# Mutating a minibinder against a TonB-dependent receptor

A phenylalanine near the target's C-terminus marked one end of the binding site, with several binder side chains gathered around it. The target was a TonB-dependent receptor from Novimethylophilus kurashikiensis, or possibly one domain of it.

Target sequence: MKGRPLKKAHLLVGLMLLAATLTSNAATVSVQDTPASRLALAKKITLITVDADGIRKELDKQIEDIPYIQRVPVAAELKKLTPEAIRNVNAQVLADQFTYKELEVILMSETHKAEMQSVPGKLGAYNSEVNERFKAILKKAFDTSTPTE

Starting minibinder, 70 residues: MKETQNKLEKIAEEAVENGESIDEALEKAKKFLKEEGETEREIDFFSLLFILIYYQAKIVYRLYKKAMGQ

Structure prediction before any mutation:
């Protein structure tokens, strides 16, 4: 039992200890605010918030309107912008710009008002950075659409 | 380019607030781009970017409403 929650109550002792020691029986490791833990949480958020399949569908529809000479290289480069890649761009910006605690609040969406309080002040930067990162991806796609001969 | 993107962001923001679909919002964005005299290549580029801007605006709007208790 070492290295995990310190203990789990046994059934019979646990009924009395569960009534009396449920609160004392678990030693837990709190999640530290790290780049990795923030990214993991941000990825969970983007599974809910980012309509990646809808975005992909709209991009594909709009790509069909591009003239052939430009459409082929743009479509080829934007093949890399999969639904997962779309979510990951967003998740990375979330992880960069929000604390772990703020990301928890976003994920739960119905939790404590006070902890949500700093989130509105960050939404502008979040919006701008996501748009800048996608602009860079699109710019690369259009720049690589100029083939040599 | 920065000024064009800022205007597109505003178009998207307003479209999301008004409950407009991506199709309705994209038509407005294309009309704006044509009126600004953008080239066909620029209109293609900005039309793709606008789709991404619109969907991001939806996320931000949803989060803003939740933060304001709405």
């Amino acid at each position: 039992m070492k290295g995990r929650p310190l203990k789990k109550a046994h059934l019979l002792v646990g009924l009395m200890l569960l009534a009396a020691t449920l609160t004392s029986n678990a030693a837990t490791v709190s999640v530290q605010d790290t780049p990795a833990s923030r990214l993991a949480l941000a990825k969970k958020i983007t599974l809910i918030t980012v309509d990646a399949d809808g975005i992909r569908k709209e991009l594909d529809k709009q790509i069909e309107d591009i003239p052939y000479i430009q459409r082929v290289p743009v479509a080829a480069e934007l093949k890399k912008l999969t639904p997962e890649a779309i979510r990951n761009v967003n998740a990375q910006v979330l992880a960069d710009q929000f604390t772990y605690k703020e990301l928890e609040v976003i994920l739960m969406s119905e939790t404590h008002k006070a902890e949500m309080q700093s989130v509105p002040g960050k939404l502008g930067a979040y919006n701008s950075e996501v748009n800048e990162r996608f602009k860079a991806i699109l710019k690369k796609a259009f720049d690589t659409s100029t083939p040599t001969e | 380019m920065k000024e064009t993107q800022n205007k597109l962001e505003k178009i998207a923001e307003e479209a999301v607030e008004n409950g407009e679909s991506i199709d309705e919002a994209l038509e407005k964005a294309k009309k704006f781009l044509k009126e600004e005299g953008e080239t066909e290549r620029e209109i293609d580029f900005f039309s793709l970017l606008f789709i991404l801007i619109y969907y991001q605006a939806k996320i931000v709007y949803r989060l803003y409403k939740k933060a304001m208790g709405q």

The binder's third helix ran from that residue, target Phe142, along a largely helical surface of hydrophobic side chains mixed with polar ones. All structures and changes in binding described here were predicted, and none was measured. Each round mutated the incumbent, the best binder so far.

## Round 1: Leu52His

Binder Leu52, midway along helix 3, rested against target Leu59, Phe134 and Leu138. With Leu52His, the modelled complex seemed far more loosely bound. No reliable placement of the binder emerged, probably because a polar imidazole suited this hydrophobic patch poorly.

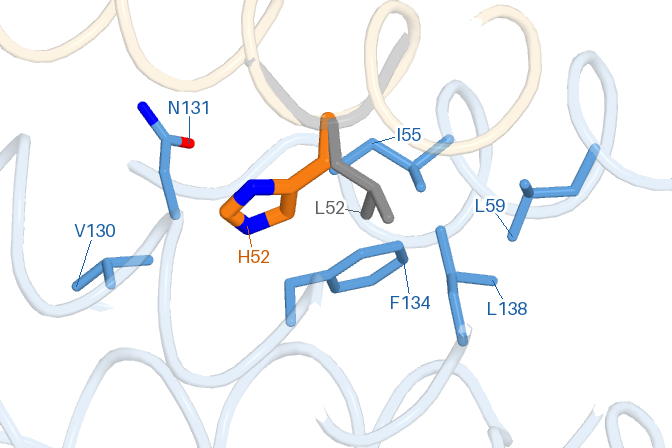
Leu52His, with the old side chain in gray, the new in orange, and target residues including Leu59, Phe134 and Leu138 in blue. These views use one predicted model apiece and draw its polar contacts as dashes; a bond that most other predictions lack is treated as absent in the text.

## Round 2: Asp23Glu, Asp44Phe and Ile51Tyr

In helix 2, Asp23 formed a salt bridge with target Lys61, near target Glu58. In helix 3, Asp44 touched target Ile66 and Phe142, and Ile51 met target Glu58, Leu59 and Gln62. The triple mutant was expected to bind far less avidly than the incumbent. Its position was uncertain; the new rings may have crowded the interface, but no mutation could be singled out.

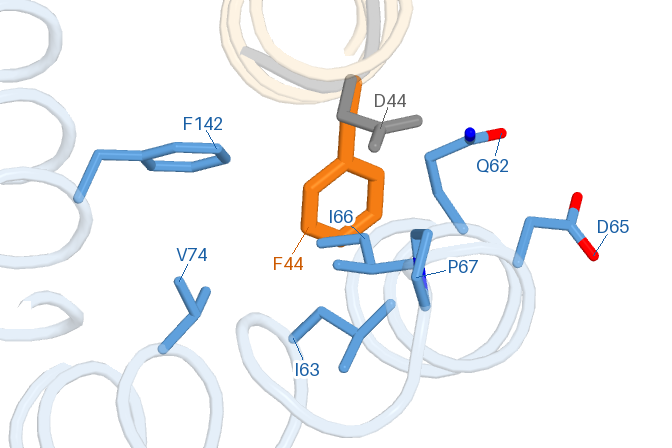
Asp44Phe, laid onto the earlier design's pose, near target Ile66, Pro67 and Phe142.

## Round 3: Asp44Met and Tyr55Phe

Asp44 lay against target Ile66 and Phe142, while Tyr55, further along helix 3, contacted target Asp51, Ile55 and Glu58. It seemed that the pair left predicted affinity much higher, and this design became the incumbent.

Both replacements kept those contacts, and Met44 added target Gln70, although binder Arg41, Leu48 and Leu52 lost some packing. Removing a charge and a hydroxyl beside hydrophobic residues plausibly made burial cheaper, but the two contributions could not be separated.

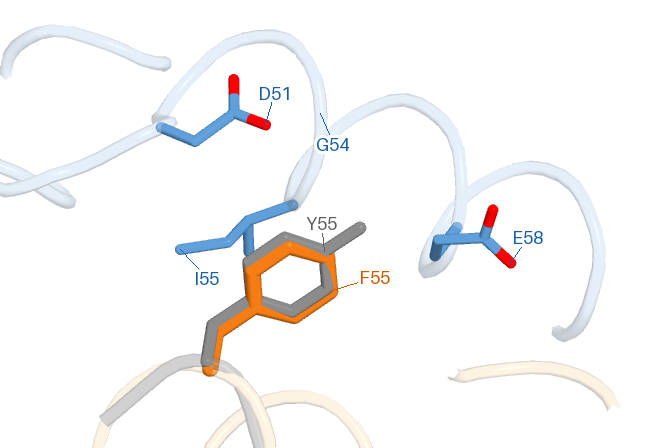
Tyr55Phe beside target Asp51, Gly54, Ile55 and Glu58.

## Round 4: Met1Tyr and Phe45Val

Met1, in the N-terminal loop, grazed target Lys135, whereas Phe45 in helix 3 covered target Lys135, Leu138, Lys139 and Phe142. The computed outcome for engagement of the target was a large loss. Neither new residue held a stable contact. Valine was probably too short to replace the ring, though it was not tried alone.

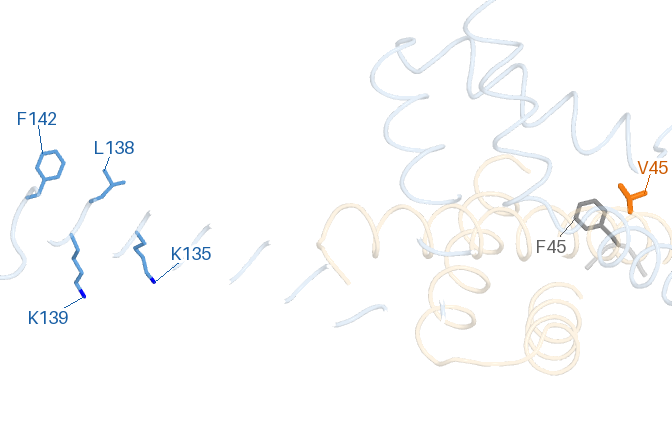
Phe45Val with target Lys135, Leu138, Lys139 and Phe142.

## Round 5: Leu48Ile, Gln56His and Ala67Leu

Along helix 3, Leu48 touched target Leu59, Gln62, Leu138 and Phe142. Gln56 hydrogen-bonded to target Asn90 and met Asn127 and Val130, while Ala67 touched target Met116 and Pro120. Together, the mutations appeared to impair predicted binding severely.

The binder shifted, and its Gln5 lost hydrogen bonds to target Glu132 and Lys135. Ile48 touched only target Leu78, His56 kept only the Asn90 bond, and Leu67 made glancing contacts. The altered shapes may have kept the helix from seating as before.

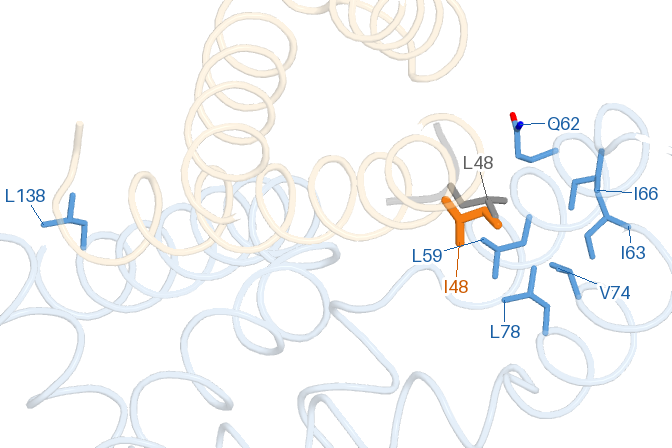
Leu48Ile among target Leu59, Gln62, Leu78 and Leu138.

## Round 6: Ile59Thr

Ile59 in helix 3 nestled against target Thr49, Val50 and Tyr126. For Ile59Thr, the predicted consequence was much weaker binding. No dependable arrangement was found, suggesting that this patch needed more hydrophobic surface than the smaller, polar threonine offered.

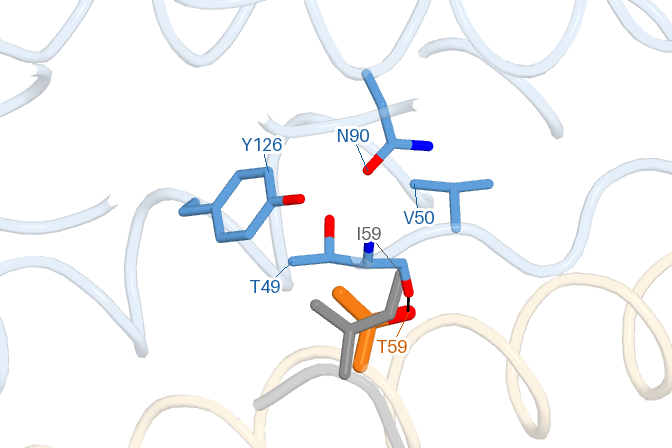
Ile59Thr near target Thr49, Val50, Asn90 and Tyr126.

## Round 7: Glu9Gln, Phe55Tyr and Gln56Asn

Glu9 in helix 1 hydrogen-bonded to target Asn131, and Gln56 to target Asn90. Phe55 lay on target Asp51, Ile55 and Glu58. With these mutations, the modelled complex seemed much more loosely bound.

Those contacts all survived, and both Gln9 and Asn56 gained hydrogen bonds to target Asn127. The contacts did not explain the loss, although burying the restored hydroxyl was one possible cost.

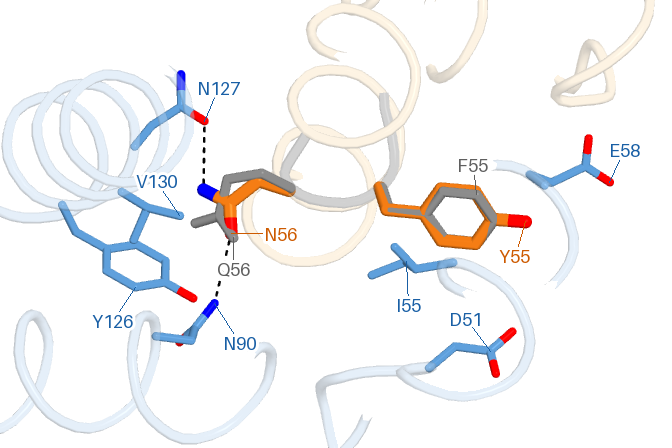
Gln56Asn and Phe55Tyr with target Asp51, Ile55, Asn90 and Asn127.

## Round 8: Ile59Glu

Binder Ile59 still faced target Thr49, Val50 and Tyr126. The Ile59Glu mutant was expected to bind far less avidly than the incumbent. It could not be placed with confidence. As with threonine, lost hydrophobic packing was a likely cause, here perhaps compounded by burying a charge.

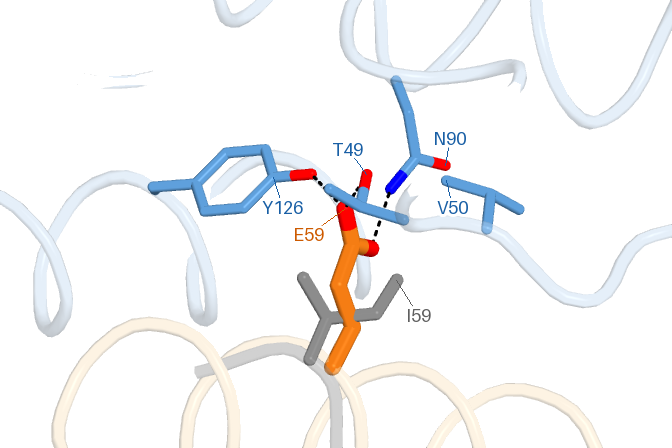
Ile59Glu beside target Thr49, Val50 and Tyr126.

## Round 9: Phe55Val, Ile59His and Lys66Tyr

Phe55 and Ile59 covered neighbouring patches around target Ile55 and Val50. Lys66, late in helix 3, hydrogen-bonded to the backbone of target Ser109 and touched Glu110. The combination seemed to leave predicted affinity far lower. No convincing complex emerged, possibly because hydrophobic packing and a polar anchor were disturbed together.

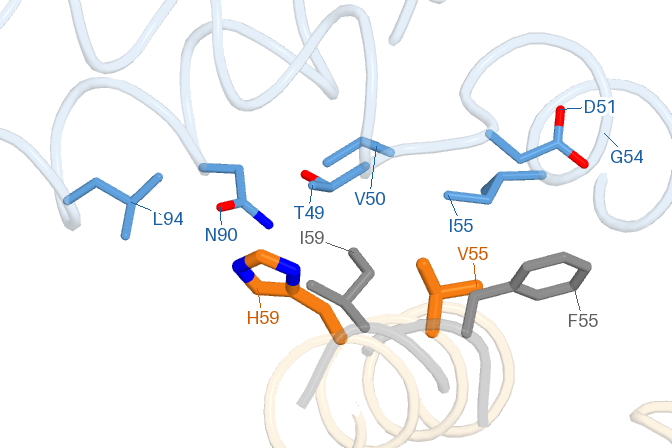
Ile59His and Phe55Val near target Thr49, Val50, Asp51 and Ile55.

## Round 10: Leu26Arg, Leu49Tyr and Ile53Arg

Leu26 in helix 2 brushed target Gln62. In helix 3, Leu49 contacted target Lys135 and Leu138, and Ile53 met target Asn131. The computed outcome for engagement was a loss.

Tyr49 and Arg53 kept the old partners. Arg26 formed a salt bridge with target Glu58 but approached target Lys61, and binder Lys30 lost its hydrogen bond to target Gln62. Repulsion and the missing bond may have outweighed the new pairing.

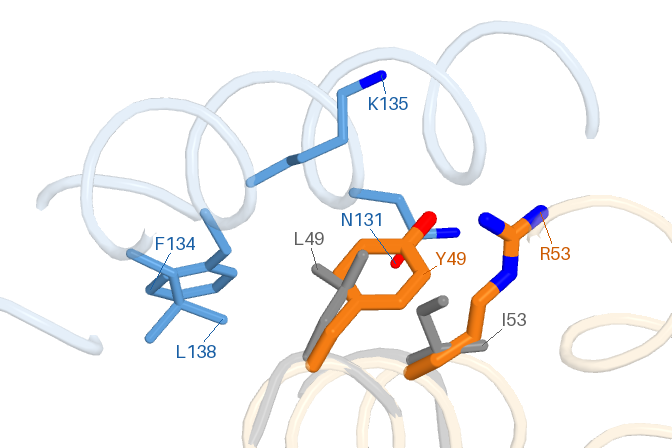
Leu49Tyr and Ile53Arg with target Asn131, Phe134, Lys135 and Leu138.

## Round 11: Phe45Asp, Phe55Val and Gln56Leu

Phe45 covered the patch around target Leu138 and Phe142, Phe55 leaned on target Ile55, and Gln56 bonded to target Asn90. These mutations appeared to impair modelled binding greatly. The binder's placement was unresolved, perhaps because two rings and a hydrogen-bonding group were removed at once.

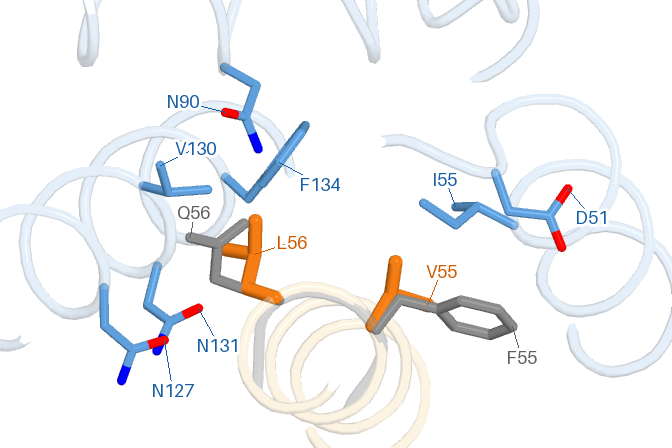
Gln56Leu and Phe55Val, laid onto the earlier design's pose, near target Ile55, Asn90 and Val130.

## Round 12: Phe55Tyr and Lys66Arg

Phe55 contacted target Asp51, Ile55 and Glu58, while Lys66 engaged target Glu110 and the Ser109 backbone. The predicted consequence of this pair was that binding worsened sharply.

Tyr55 kept the same neighbours, and Arg66 hydrogen-bonded to target Ser109 but no longer touched Glu110. A return to tyrosine had again accompanied a large loss, hinting that the hydroxyl was unwelcome, though neither round isolated it.

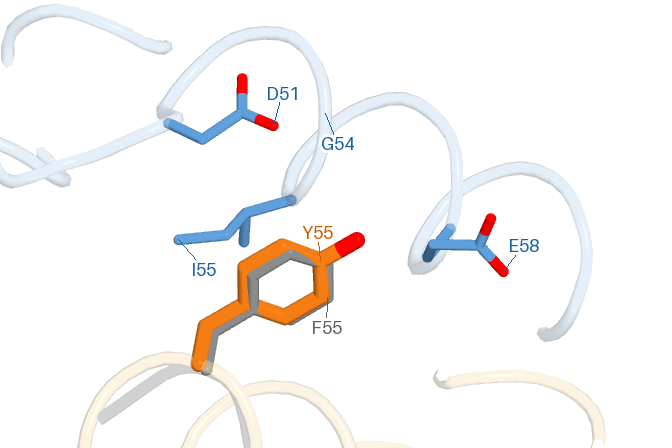
Phe55Tyr against target Asp51, Gly54, Ile55 and Glu58.

## Round 13: Arg62Asn

Binder Arg62 in helix 3 formed a salt bridge with target Glu110. With Arg62Asn, the computed complex seemed far more loosely bound.

Asn62 found no lasting partner, and binder Lys66 lost its bond to the target Ser109 backbone. Extra packing by binder Leu52 and Val60 did not compensate. Arginine's reach and charge probably secured this end of the helix.

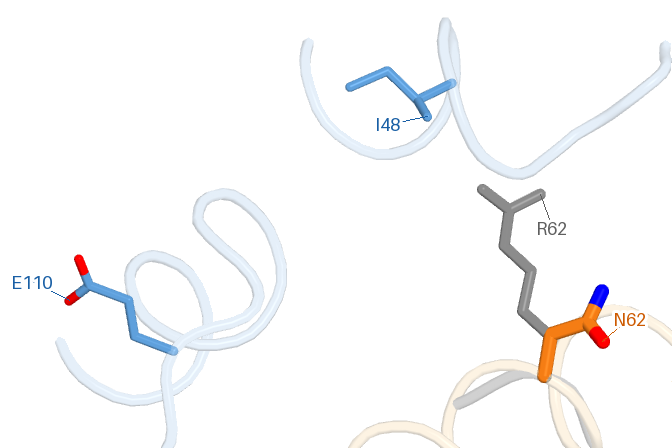
Arg62Asn with target Ile48 and Glu110.

## Round 14: Leu52Phe

In the incumbent, Leu52 touched target Phe134 and Leu138. The Leu52Phe mutant was expected to bind more avidly, and it became the incumbent.

Phe52 kept both partners and reached target Ile55, Leu59 and Leu81, while neighbouring binder residues gained or lost some packing. The ring likely filled the hydrophobic pocket more completely. The contrast with histidine suggested that a ring helped only if it was nonpolar.

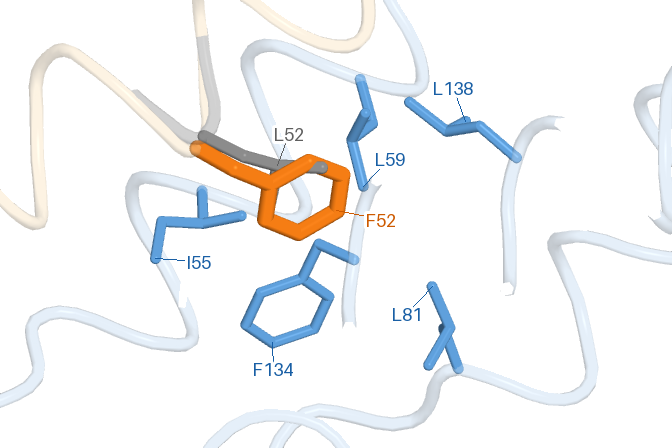
Leu52Phe among target Ile55, Leu59, Leu81, Phe134 and Leu138.

## Round 15: Asp23Arg, Leu26Tyr and Lys66Ser

Asp23 paired with target Lys61, Leu26 now rested on target Gln62, and Lys66 bonded to the target Ser109 backbone. It seemed that the mutations left computed affinity much lower.

The binder shifted, and its Gln5 and Lys30 lost hydrogen bonds, although Tyr26 gained one to target Gln62 and Ser66 bonded to target Glu110 and Lys113. Arg23 turned the attraction to target Lys61 into a like-charge encounter, which may have contributed.

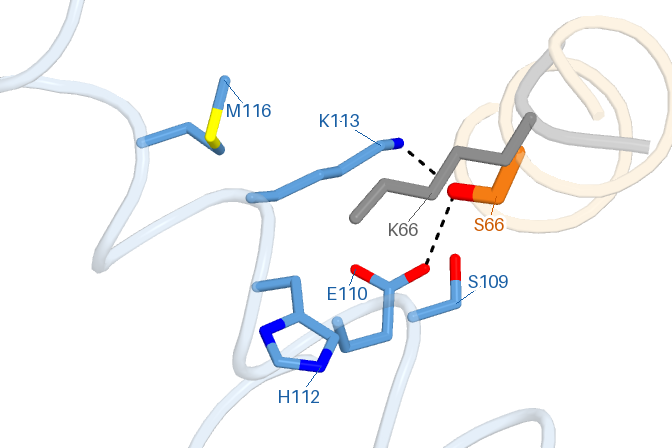
Lys66Ser near target Ser109, Glu110 and Lys113.

## Round 16: Ile53Met

Binder Ile53 lay against target Asn131. The predicted outcome of Ile53Met for engagement was essentially no change, so the incumbent stayed. Met53 kept that contact, and binder Leu48 regained target Leu59. With only a polar partner, methionine apparently had little extra hydrophobic surface to exploit.

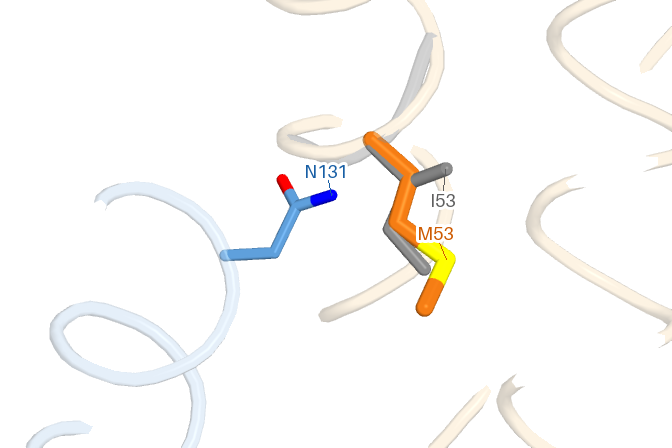
Ile53Met beside target Asn131.

## Round 17: Ile22Phe, Met44Asp and Gln56Leu

Ile22 in helix 2 touched target Glu58, Met44 met target Ile66 and Phe142, and Gln56 bonded to target Asn90. The combination appeared to impair predicted binding.

Phe22 and Asp44 retained the old partners. Leu56 lay against target Tyr126, Asn127 and Val130 without the Asn90 bond, and binder Lys30 lost its bond to target Gln62. Those losses and the restored charge may have outweighed added packing by binder Leu48.

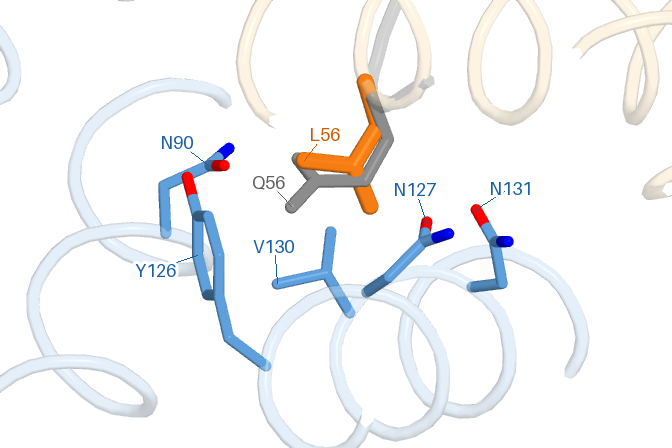
Gln56Leu with target Asn90, Tyr126, Asn127 and Val130.

## Round 18: Glu9Met, Leu48Phe and Leu63Gln

Glu9 hydrogen-bonded to target Asn131, Leu48 touched target Leu138 and Phe142, and Leu63, late in helix 3, met target Leu123. The predicted consequence of these mutations was that binding improved, and all three were kept.

Phe48 added target Leu59, Gln62, Ile63, Ile66 and Leu78 to its contacts, and Gln63 hydrogen-bonded to target Ser109 and Glu110. Met9 only skimmed the target, and binder Ile59 lost target Tyr126. Fuller packing and new polar bonds plausibly outweighed the losses, but no mutation was tested alone.

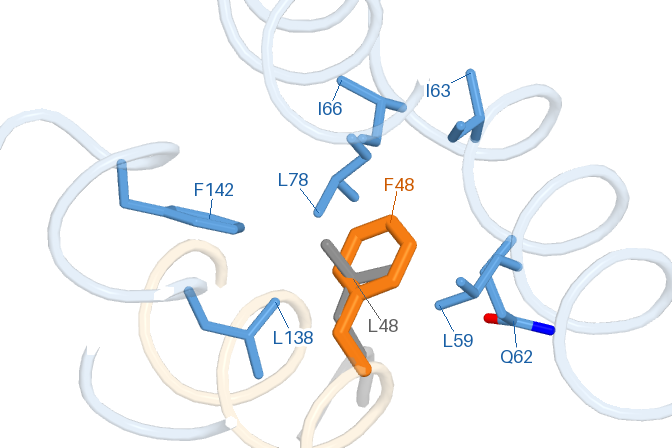
Leu48Phe among target Leu59, Ile63, Ile66, Leu78, Leu138 and Phe142.

## The resulting design

The best design carried Glu9Met, Asp44Met, Leu48Phe, Leu52Phe, Tyr55Phe and Leu63Gln. It was predicted to bind far better than the starting binder, with a confidently modelled interface.

Final sequence: MKETQNKLMKIAEEAVENGESIDEALEKAKKFLKEEGETEREIMFFSFLFIFIYFQAKIVYRQYKKAMGQ

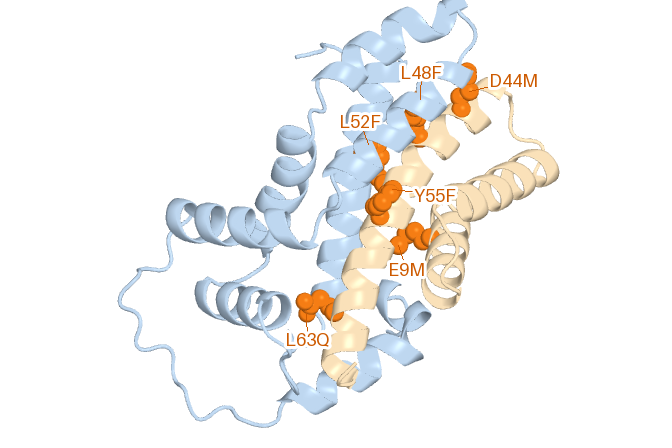
The final complex, with the target in pale blue, the binder in pale orange, and side chains that differ from the start as orange spheres.

## What this target wants from a binder

The predictions favored a hydrophobic stripe along binder helix 3. Phe45, Phe48 and Phe52 covered the surface around target Leu59, Phe134, Leu138 and Phe142, with Met44, Ile51, Phe55 and Ile59 extending the stripe. Phenylalanine at binder position 52 had the most direct support, since the other gains came in combinations.

Around that stripe, the favored designs had matched polar partners: binder Arg62 with target Glu110, binder Gln56 with target Asn90, and binder Gln63 and Lys66 with target Ser109. From the other helices, binder Gln5, Asp23 and Lys30 added hydrogen bonds or salt bridges.

The predictions most clearly disfavored polar side chains at binder positions 52 and 59, and the loss of the long, positive side chain at 62. Combined mutations suggested, less firmly, avoiding small residues at 45 and 55, tyrosine at 55, and positive charge near target Lys61.